# Designing a minibinder against a Frankiaceae AAA domain protein

The target was an AAA domain-containing protein from Frankiaceae, possibly a single domain of it.

Target sequence: MTRPPAGPRPSPRGRVRLGLWGATSSGKTTLMAAMQLAAIQHKPREPGGRHVRWTITSADRATGSALERLRSTLVQDHRFPPATLANTPLRLIFEGRVLRPGSSPARPRPERTPPIDFTLDFLDVSGALYYRGGGSGGSEISTLDGGSGSGSGGGGGGGGVEDDGLRFDDDETSAPTPARRPPDRGAAQHEELVDHLVRCDGIVLLFDPIRERDRADGDNYAYFDAMINRVLEKVRTAGRSRGGLLPHHLAVCVTKFDDPRVLGVALDGRLNTLANGSGPPRIESDVAHRYFDQLCNRSTGASHLRDAIGGFFDPSRVRFYATSSIGLFVGPDGRFNPVDYSNIVMTGGVPRIRGRVAPMNVLEPVVGLVTRINGERR

Starting binder, 64 residues: MTIEELEKSDNDGKLPEDELKEYLKAFGLDEYSAKEVSAALSRSGVTDKESVIFNLFFMEVLKQ

The two are predicted to dock like this:
């Protein structure tokens, strides 16, 4: 007697694929390393409750080597790594095993239920959005605001990707017809990222609130807009849209929630609902959502991003999180001091990590996505 | 460096300890010494008055 087929569901293998996405320097690689640290630090905390033990492995040697170096920089050297310029894909494999009550490290007693299994894929093609955003590159071209055409959008990635191995042919092919440019590596990289996002079941989108304060060109929105229209077009052409929207689940992660510049927008009242105790407070998803809304009230770029998210995704599939890859400072006695919360110390004008790296809320976004995706597949 | 520059640097944008004590009371943080709070803020590079005030809001929330 065969089991009832799970076949009608789009992904019968149960293997969920998540994509990690965000603007350049939004902390994507650091977040992946922080997820690995958080899995090691996760302890059973609820008497009688179920705990999930996460094992996070690198899918290949390149991923393993890159993240090991990054973890060492954070934990052993107490330094922030430089902005990543690598274009190497990184892939993590997550396996979660539900533990029976009474389990301990010495006597692990996993339940017989199947493990929770998914992948988190990161494909960073730096500069790709800037090539396609028409801020050509160059961008900045221009910056002027105001309307000097589309120049504003390219600033960042600057025209031409830094590793642009192709040059504009200034010469030889300029017949009386418009000059033809050699194929743009950035355009190919852009399309690769689009195809990658199309294949994901869920997306973790990093939103860097510091960029919203400091940006001249609306980094989070421009980065999103340049890619997401193309993703939706491909999804629709393949007949996979859902009521005209993307079928993806989305986790919006407000990053760098340990940075005093980020925390200056915190909402009264809502943060007062944090759990009490001797450890650092936790930021719940509804608080993260309200914080994001407050940013939108103060930033046109953030407001445009919120509108675009609402226009492309099913709102029932969108959740908000506040994350910190380094966490808040906890003294050697294990007690949290609210007036001495920062895990950042300035040494000679250079920021360093002060205490133990204790990532905050870095696993919850991916666990939440997988849980919801798997629940809908059943 | 001139005397005028030193005086402006010392006075502009900084929050004197006496004034910090008053802000701590207003934020319900008066159980902490102004010296302790000032040291914590300086350690993380927060020295100007506006940034100090933003941090006091967050410290009040974290006190929960």
């Amino acid at each position: 007697m065969t089991r009832p087929p799970a076949g009608p569901r789009p992904s019968p293998r149960g293997r969920v694929r998540l994509g990690l996405w965000g603007a350049t320097s939004s902390g994507k690689t650091t977040l992946m390393a922080a997820m690995q640290l958080a899995a090691i630090q996760h302890k059973p905390r609820e008497p009688g409750g179920r705990h999930v033990r996460w094992t996070i492995t690198s899918a290949d040697r390149a991923t393993g080597s890159a993240l090991e170096r990054l973890r060492s920089t954070l934990v052993q050297d107490h330094r922030f790594p430089p902005a990543t310029l690598a274009n190497t894909p990184l892939r993590l494999i997550f396996e979660g095993r539900v533990l029976r009550p009474g389990s301990s490290p010495a006597r692990p007693r996993p339940e017989r239920t199947p493990p929770i299994d998914f992948t988190l894929d990161f494909l960073d093609v730096s500069g790709a959005l800037y090539y396609r955003g028409g801020g050509s590159g160059g961008s900045e071209i221009s910056t002027l605001d105001g309307g000097s055409g589309s120049g504003s959008g390219g600033g960042g990635g600057g025209g031409g990707v830094e590793d642009d191995g192709l040059r504009f042919d200034d010469d030889e092919t300029s017949a009386p017809t418009p000059a033809r440019r050699p194929p743009d590596r950035g355009a190919a990289q852009h399309e690769e990222l689009v195809d990658h996002l199309v294949r994901c079941d869920g997306i973790v989108l990093l939103f860097d609130p510091i960029r919203e304060r400091d940006r001249a060109d609306g980094d989070n929105y421009a980065y999103f807009d340049a890619m997401i229209n193309r993703v939706l077009e491909k999804v629709r052409t393949a007949g996979r849209s859902r009521g005209g929207l993307l079928p993806h689940h989305l986790a919006v992660c407000v990053t760098k929630f340990d940075d005093p510049r980020v925390l200056g927008v915190a909402l009264d009242g809502r943060l007062n609902t944090l759990a009490n105790g001797s450890g650092p407070p936790r930021i719940e998803s509804d608080v993260a959502h309200r914080y994001f809304d407050q940013l939108c009230n103060r930033s046109t770029g953030a407001s445009h991003l919120r509108d675009a998210i609402g226009g492309f995704f099913d709102p029932s599939r969108v959740r908000f999180y506040a994350t910190s890859s380094i966490g808040l400072f906890v003294g050697p006695d294990g007690r949290f001091n609210p007036v001495d919360y920062s895990n950042i110390v300035m040494t000679g004008g250079v920021p360093r990590i002060r205490g133990r790296v204790a990532p905050m809320n870095v696993l919850e976004p991916v666990v939440g996505l997988v849980t919801r995706i798997n629940g809908e597949r059943r | 460096m001139t005397i005028e520059e030193l005086e402006k640097s010392d006075n502009d944008g900084k929050l004197p300890e006496d004034e910090l004590k008053e802000y701590l009371k207003a934020f319900g943080l008066d159980e902490y010494s102004a010296k302790e709070v000032s040291a914590a803020l300086s350690r993380s590079g927060v020295t100007d008055k506006e940034s100090v005030i933003f941090n006091l809001f967050f410290m009040e929330v974290l006190k929960q």

The site combined a largely helical stretch of the target, from P260 onward, with loops carrying P281 and F336 to M346. The binder met it mainly through helices 3 and 4. All structures and binding outcomes here were estimated by computation, and none was measured.

## Helix 4 and the loop around target Y341

Trial 1 made the replacements S44A/N55Y/V61S/L62F. Binder S44 had grazed the target loop, N55 had hydrogen-bonded to target Y341, V61 had touched target L271, and L62 had rested against target P281, F336, P338 and Y341. The variant was predicted to bind far better and was carried forward. In a shifted pose, Y55 lay against target P260, V339 and Y341, hydrogen-bonding to the latter two. S61 met target L267, and F62 covered target P281, F336 and P338. Aromatic rings probably suited this proline-rich surface, though no replacement was tested alone.

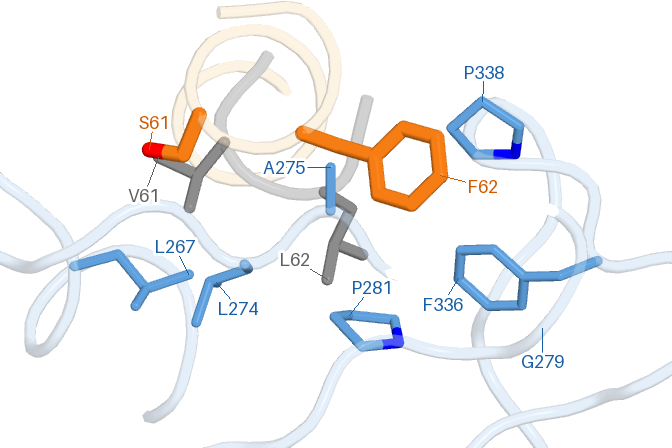
L62F and V61S near target L267, P281, F336 and P338, with old side chains gray, new ones orange and target residues blue. Here and below, any dashes link polar atoms that lie close in one sampled model; a bond that most other predictions lack is treated as absent in the text.

Trial 2 introduced R43H/A44F/F58K. Binder R43 had formed a salt bridge with target D340, A44 had brushed the same loop, and F58 had sat among target L263, L267, P281, L328, F336 and Y341. The calculation strongly disfavored the variant, which had no reliable pose. Losing the salt bridge and putting a charge in a hydrophobic pocket were both plausible causes.

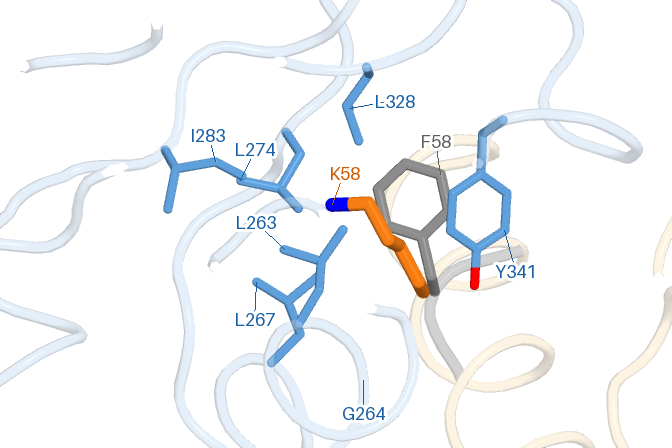
F58K laid onto the earlier pose, among target L263, L267, L328 and Y341.

In trial 3, G45V/F54W/F58Y changed that pocket residue again, along with binder G45, which had skimmed target M346, and F54, which had leaned on target R261 and V265. It ranked far worse and could not be placed with confidence. All three replacements added bulk, so crowding may have been responsible.

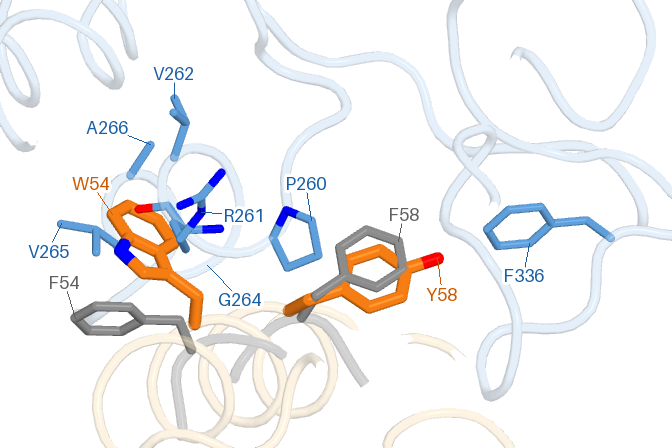
F54W and F58Y laid onto the earlier pose, near target R261, V265 and F336.

## The salt bridge and the edges of the interface

Trial 4 combined R43Y/M59F. Besides pairing with target D340, binder R43 had touched target V345 and shared a backbone hydrogen bond with target M346. M59 had rested on target V339. The result was a large predicted loss, with no dependable pose. Tyrosine could not supply arginine's charge, and a rigid ring at position 59 may also have fitted poorly.

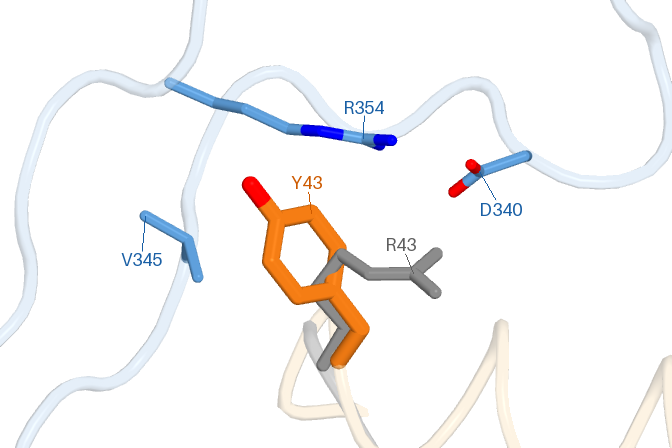
R43Y laid onto the earlier pose, beside target D340, V345 and R354.

Trial 5 tested D48P/S61I/Q64K. Of the old residues, only S61 had kept a steady contact, with target L267. The variant was predicted to bind far worse. It adopted a different pose in which none of the new side chains consistently reached the target, so the contacts did not explain the loss.

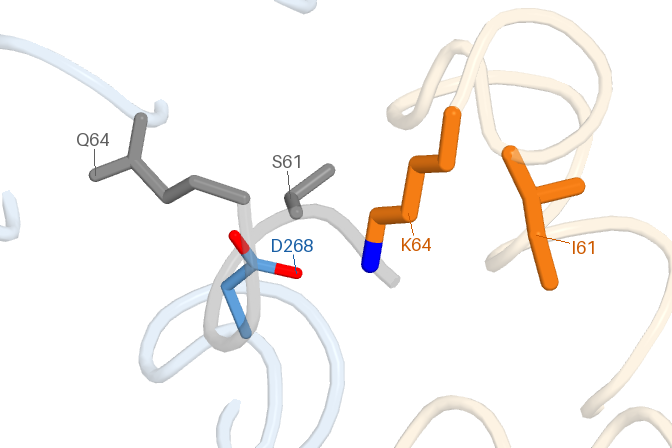
S61I and Q64K near target D268, with the old binder laid onto the new pose.

## Around target R261 and V339

Trial 6 made V46L/F54Y, where binder V46 had just reached target P260 and F54 had lain against target R261 and V265. It ranked far below the best design so far. In a different pose, L46 touched target P260 and R261, while Y54 contacted target P209, I210, R213 and R261 and hydrogen-bonded to the P209 backbone. The added hydroxyl may have been hard to accommodate in the earlier arrangement.

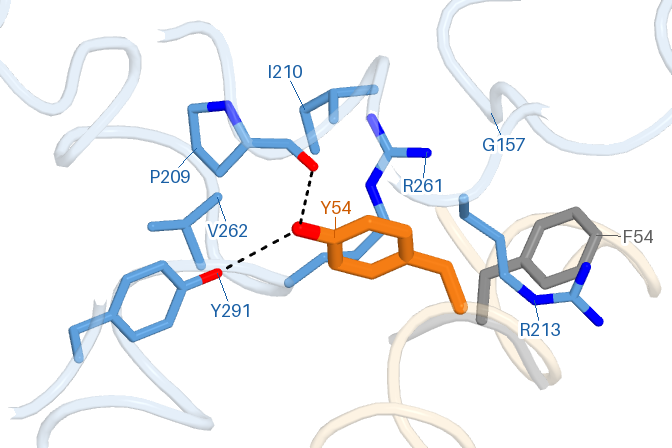
F54Y near target P209, I210, R213 and R261, with the old binder laid onto the new pose.

Trial 7 brought E36R/R43I/A44N/E50A. Binder E36 had touched target V339 and R43 had paired with target D340, while A44 and E50 had lightly met the target loop and target R213, respectively. The set was predicted to weaken binding greatly and gave no trustworthy pose. The missing salt bridge was again a suspect, although two other charges changed with it.

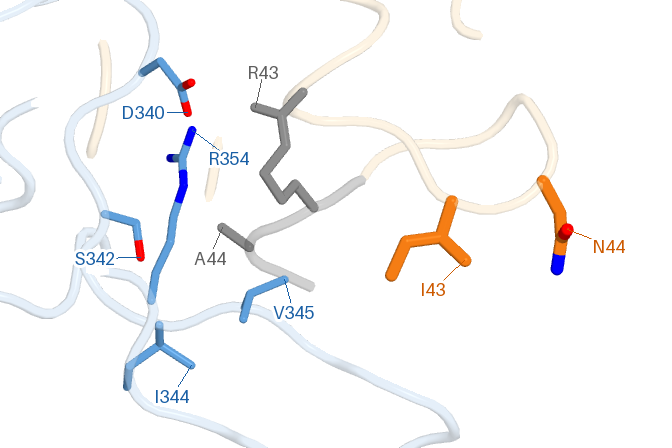
R43I and A44N laid onto the earlier pose, by target D340, S342, I344 and R354.

In trial 8, A44S/Y55N/F62D restored two starting residues and put an acid at position 62. Binder A44 had made only glancing contacts, Y55 had engaged target P260, V339 and Y341, and F62 had covered target P281, F336 and P338. The calculation heavily disfavored the variant and left its pose uncertain. Removing both rings probably cost packing, and aspartate was likely a poor match for a nonpolar patch.

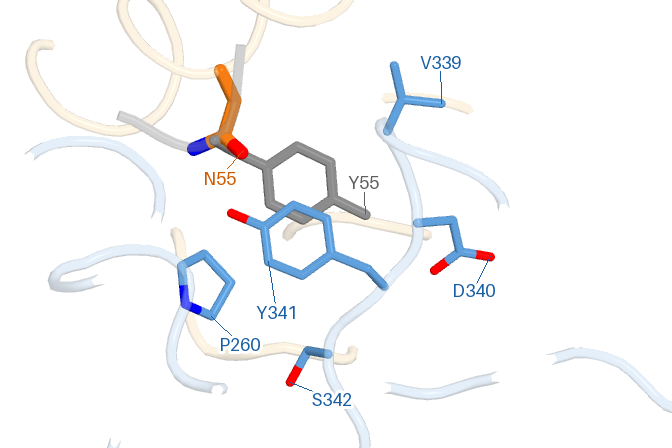
Y55N beside target P260, V339, D340 and Y341.

Trial 9 applied G45D/F54Q to the binder glycine near target M346 and the ring on target R261 and V265. It ranked far worse, leaving the trial 1 design as the best design so far. The binder moved, and Q54 met target T24, S25, A83 and L144. Either a lost glycine conformation or a long polar side chain beside target V265 could have unsettled the earlier pose.

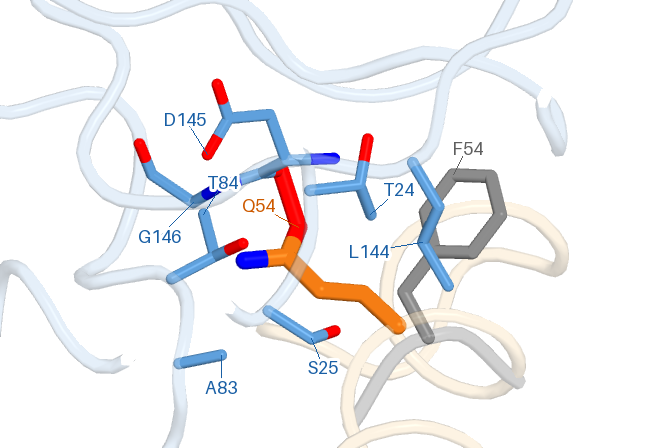
F54Q near target T24, S25, A83 and L144, with the old binder laid onto the new pose.

## Helix 4 from target R261 to the F336 patch

Trial 10 paired V46L/F62I. Binder V46 had grazed target P260, and F62 had lain on target P281, F336 and P338. The variant was predicted to bind better and became the best design so far. L46 reached target P260 and R261, while I62 kept target F336 and P338. Binder Y55 gained a hydrogen bond to the target Y341 backbone, and F58 traded target P281 and F336 for L271 and I283. Leucine's longer reach may have helped, and its presence here pointed to F54Y as the difficulty in trial 6.

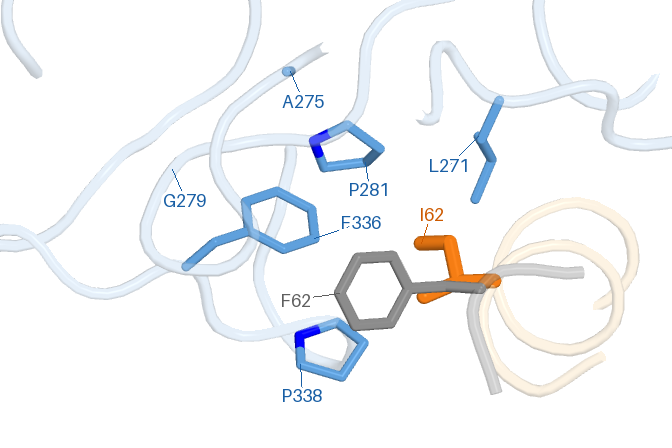
F62I near target L271, P281, F336 and P338.

Trial 11 made S51D/F57R/I62F. Binder S51 had touched target R261, F57 had lain over target G264, and I62 had met target F336 and P338. A large predicted loss followed, without a reliable pose. Glycine leaves a helix backbone exposed, and a flat nonpolar ring may have covered it better than arginine could.

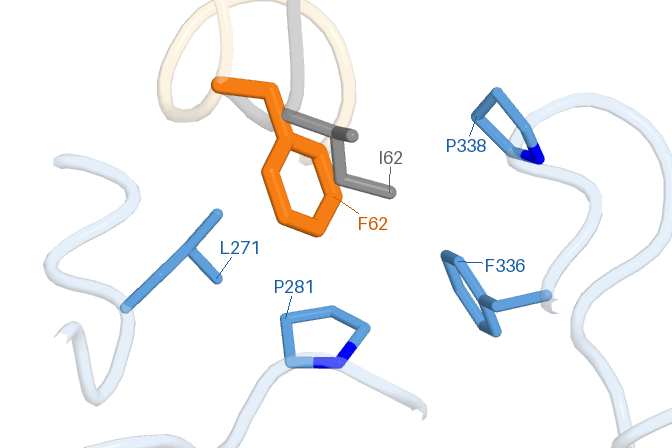
I62F laid onto the earlier pose, near target L271, P281, F336 and P338.

Trial 12, T2S/S51D/I62F, changed the same contacts at positions 51 and 62, plus binder T2, which had no lasting contact. It ranked about level with the best design so far and was not kept. D51 formed a salt bridge with target R213, and F62 regained target P281, without a net predicted benefit. Since these two replacements were tolerated together, F57R was the likely cause of the loss in trial 11.

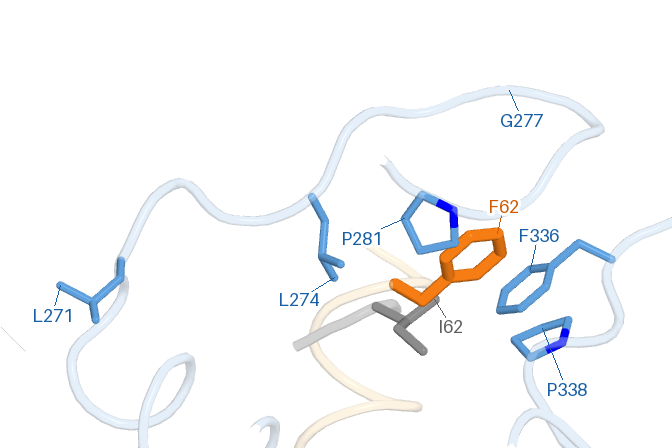
I62F beside target L274, P281, F336 and P338.

Trial 13 tested N11E/F54A/I62F. Binder N11 had made no steady contact, F54 had touched target R261, G264 and V265, and I62 had touched target F336 and P338. The calculation favored the variant, and it was kept. A54 retained only target R261, F62 spread across target L274, P281, F336 and P338, and F58 returned to target P281 and F336. A smaller residue at 54 may have let helix 4 settle better, though its effect was not separated from the others.

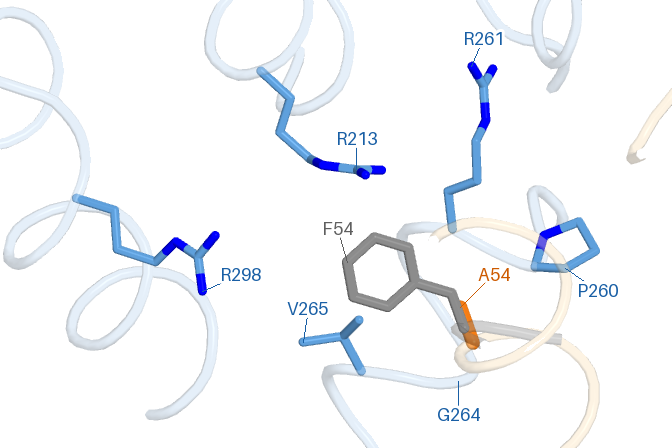
F54A near target P260, R261, G264 and V265.

## The whole interface

The best design overall came from trial 13 and carried N11E/S44A/V46L/F54A/N55Y/V61S/L62F. It was predicted to bind far better than the start, with a confidently modelled interface.

Final sequence: MTIEELEKSDEDGKLPEDELKEYLKAFGLDEYSAKEVSAALSRAGLTDKESVIAYLFFMESFKQ

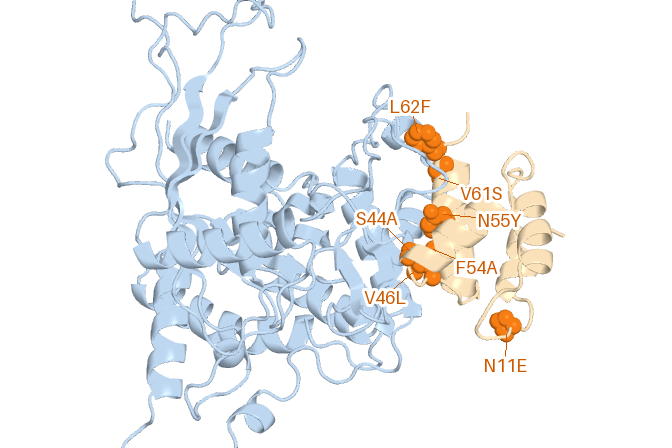
The final complex, with the target pale blue, the binder pale orange and side chains that differ from the start as orange spheres.

The predictions favored a largely aromatic face on binder helix 4: Y55 packing and hydrogen-bonding at target V339 and Y341, F57 over target G264, and F58 in the pocket by target L263 and L267. Position 62 suited a hydrophobic residue, phenylalanine or isoleucine, against target F336 and P338. Around this face, the best-ranked design held R43 opposite target D340, leucine at 46, glycine at 45, and small side chains at 44, 54 and 61.

The calculation disfavored variants that removed R43, put a charge at 57, 58 or 62, or placed tryptophan, tyrosine or glutamine at 54. Because every trial changed several residues, these preferences remained inferences from combinations.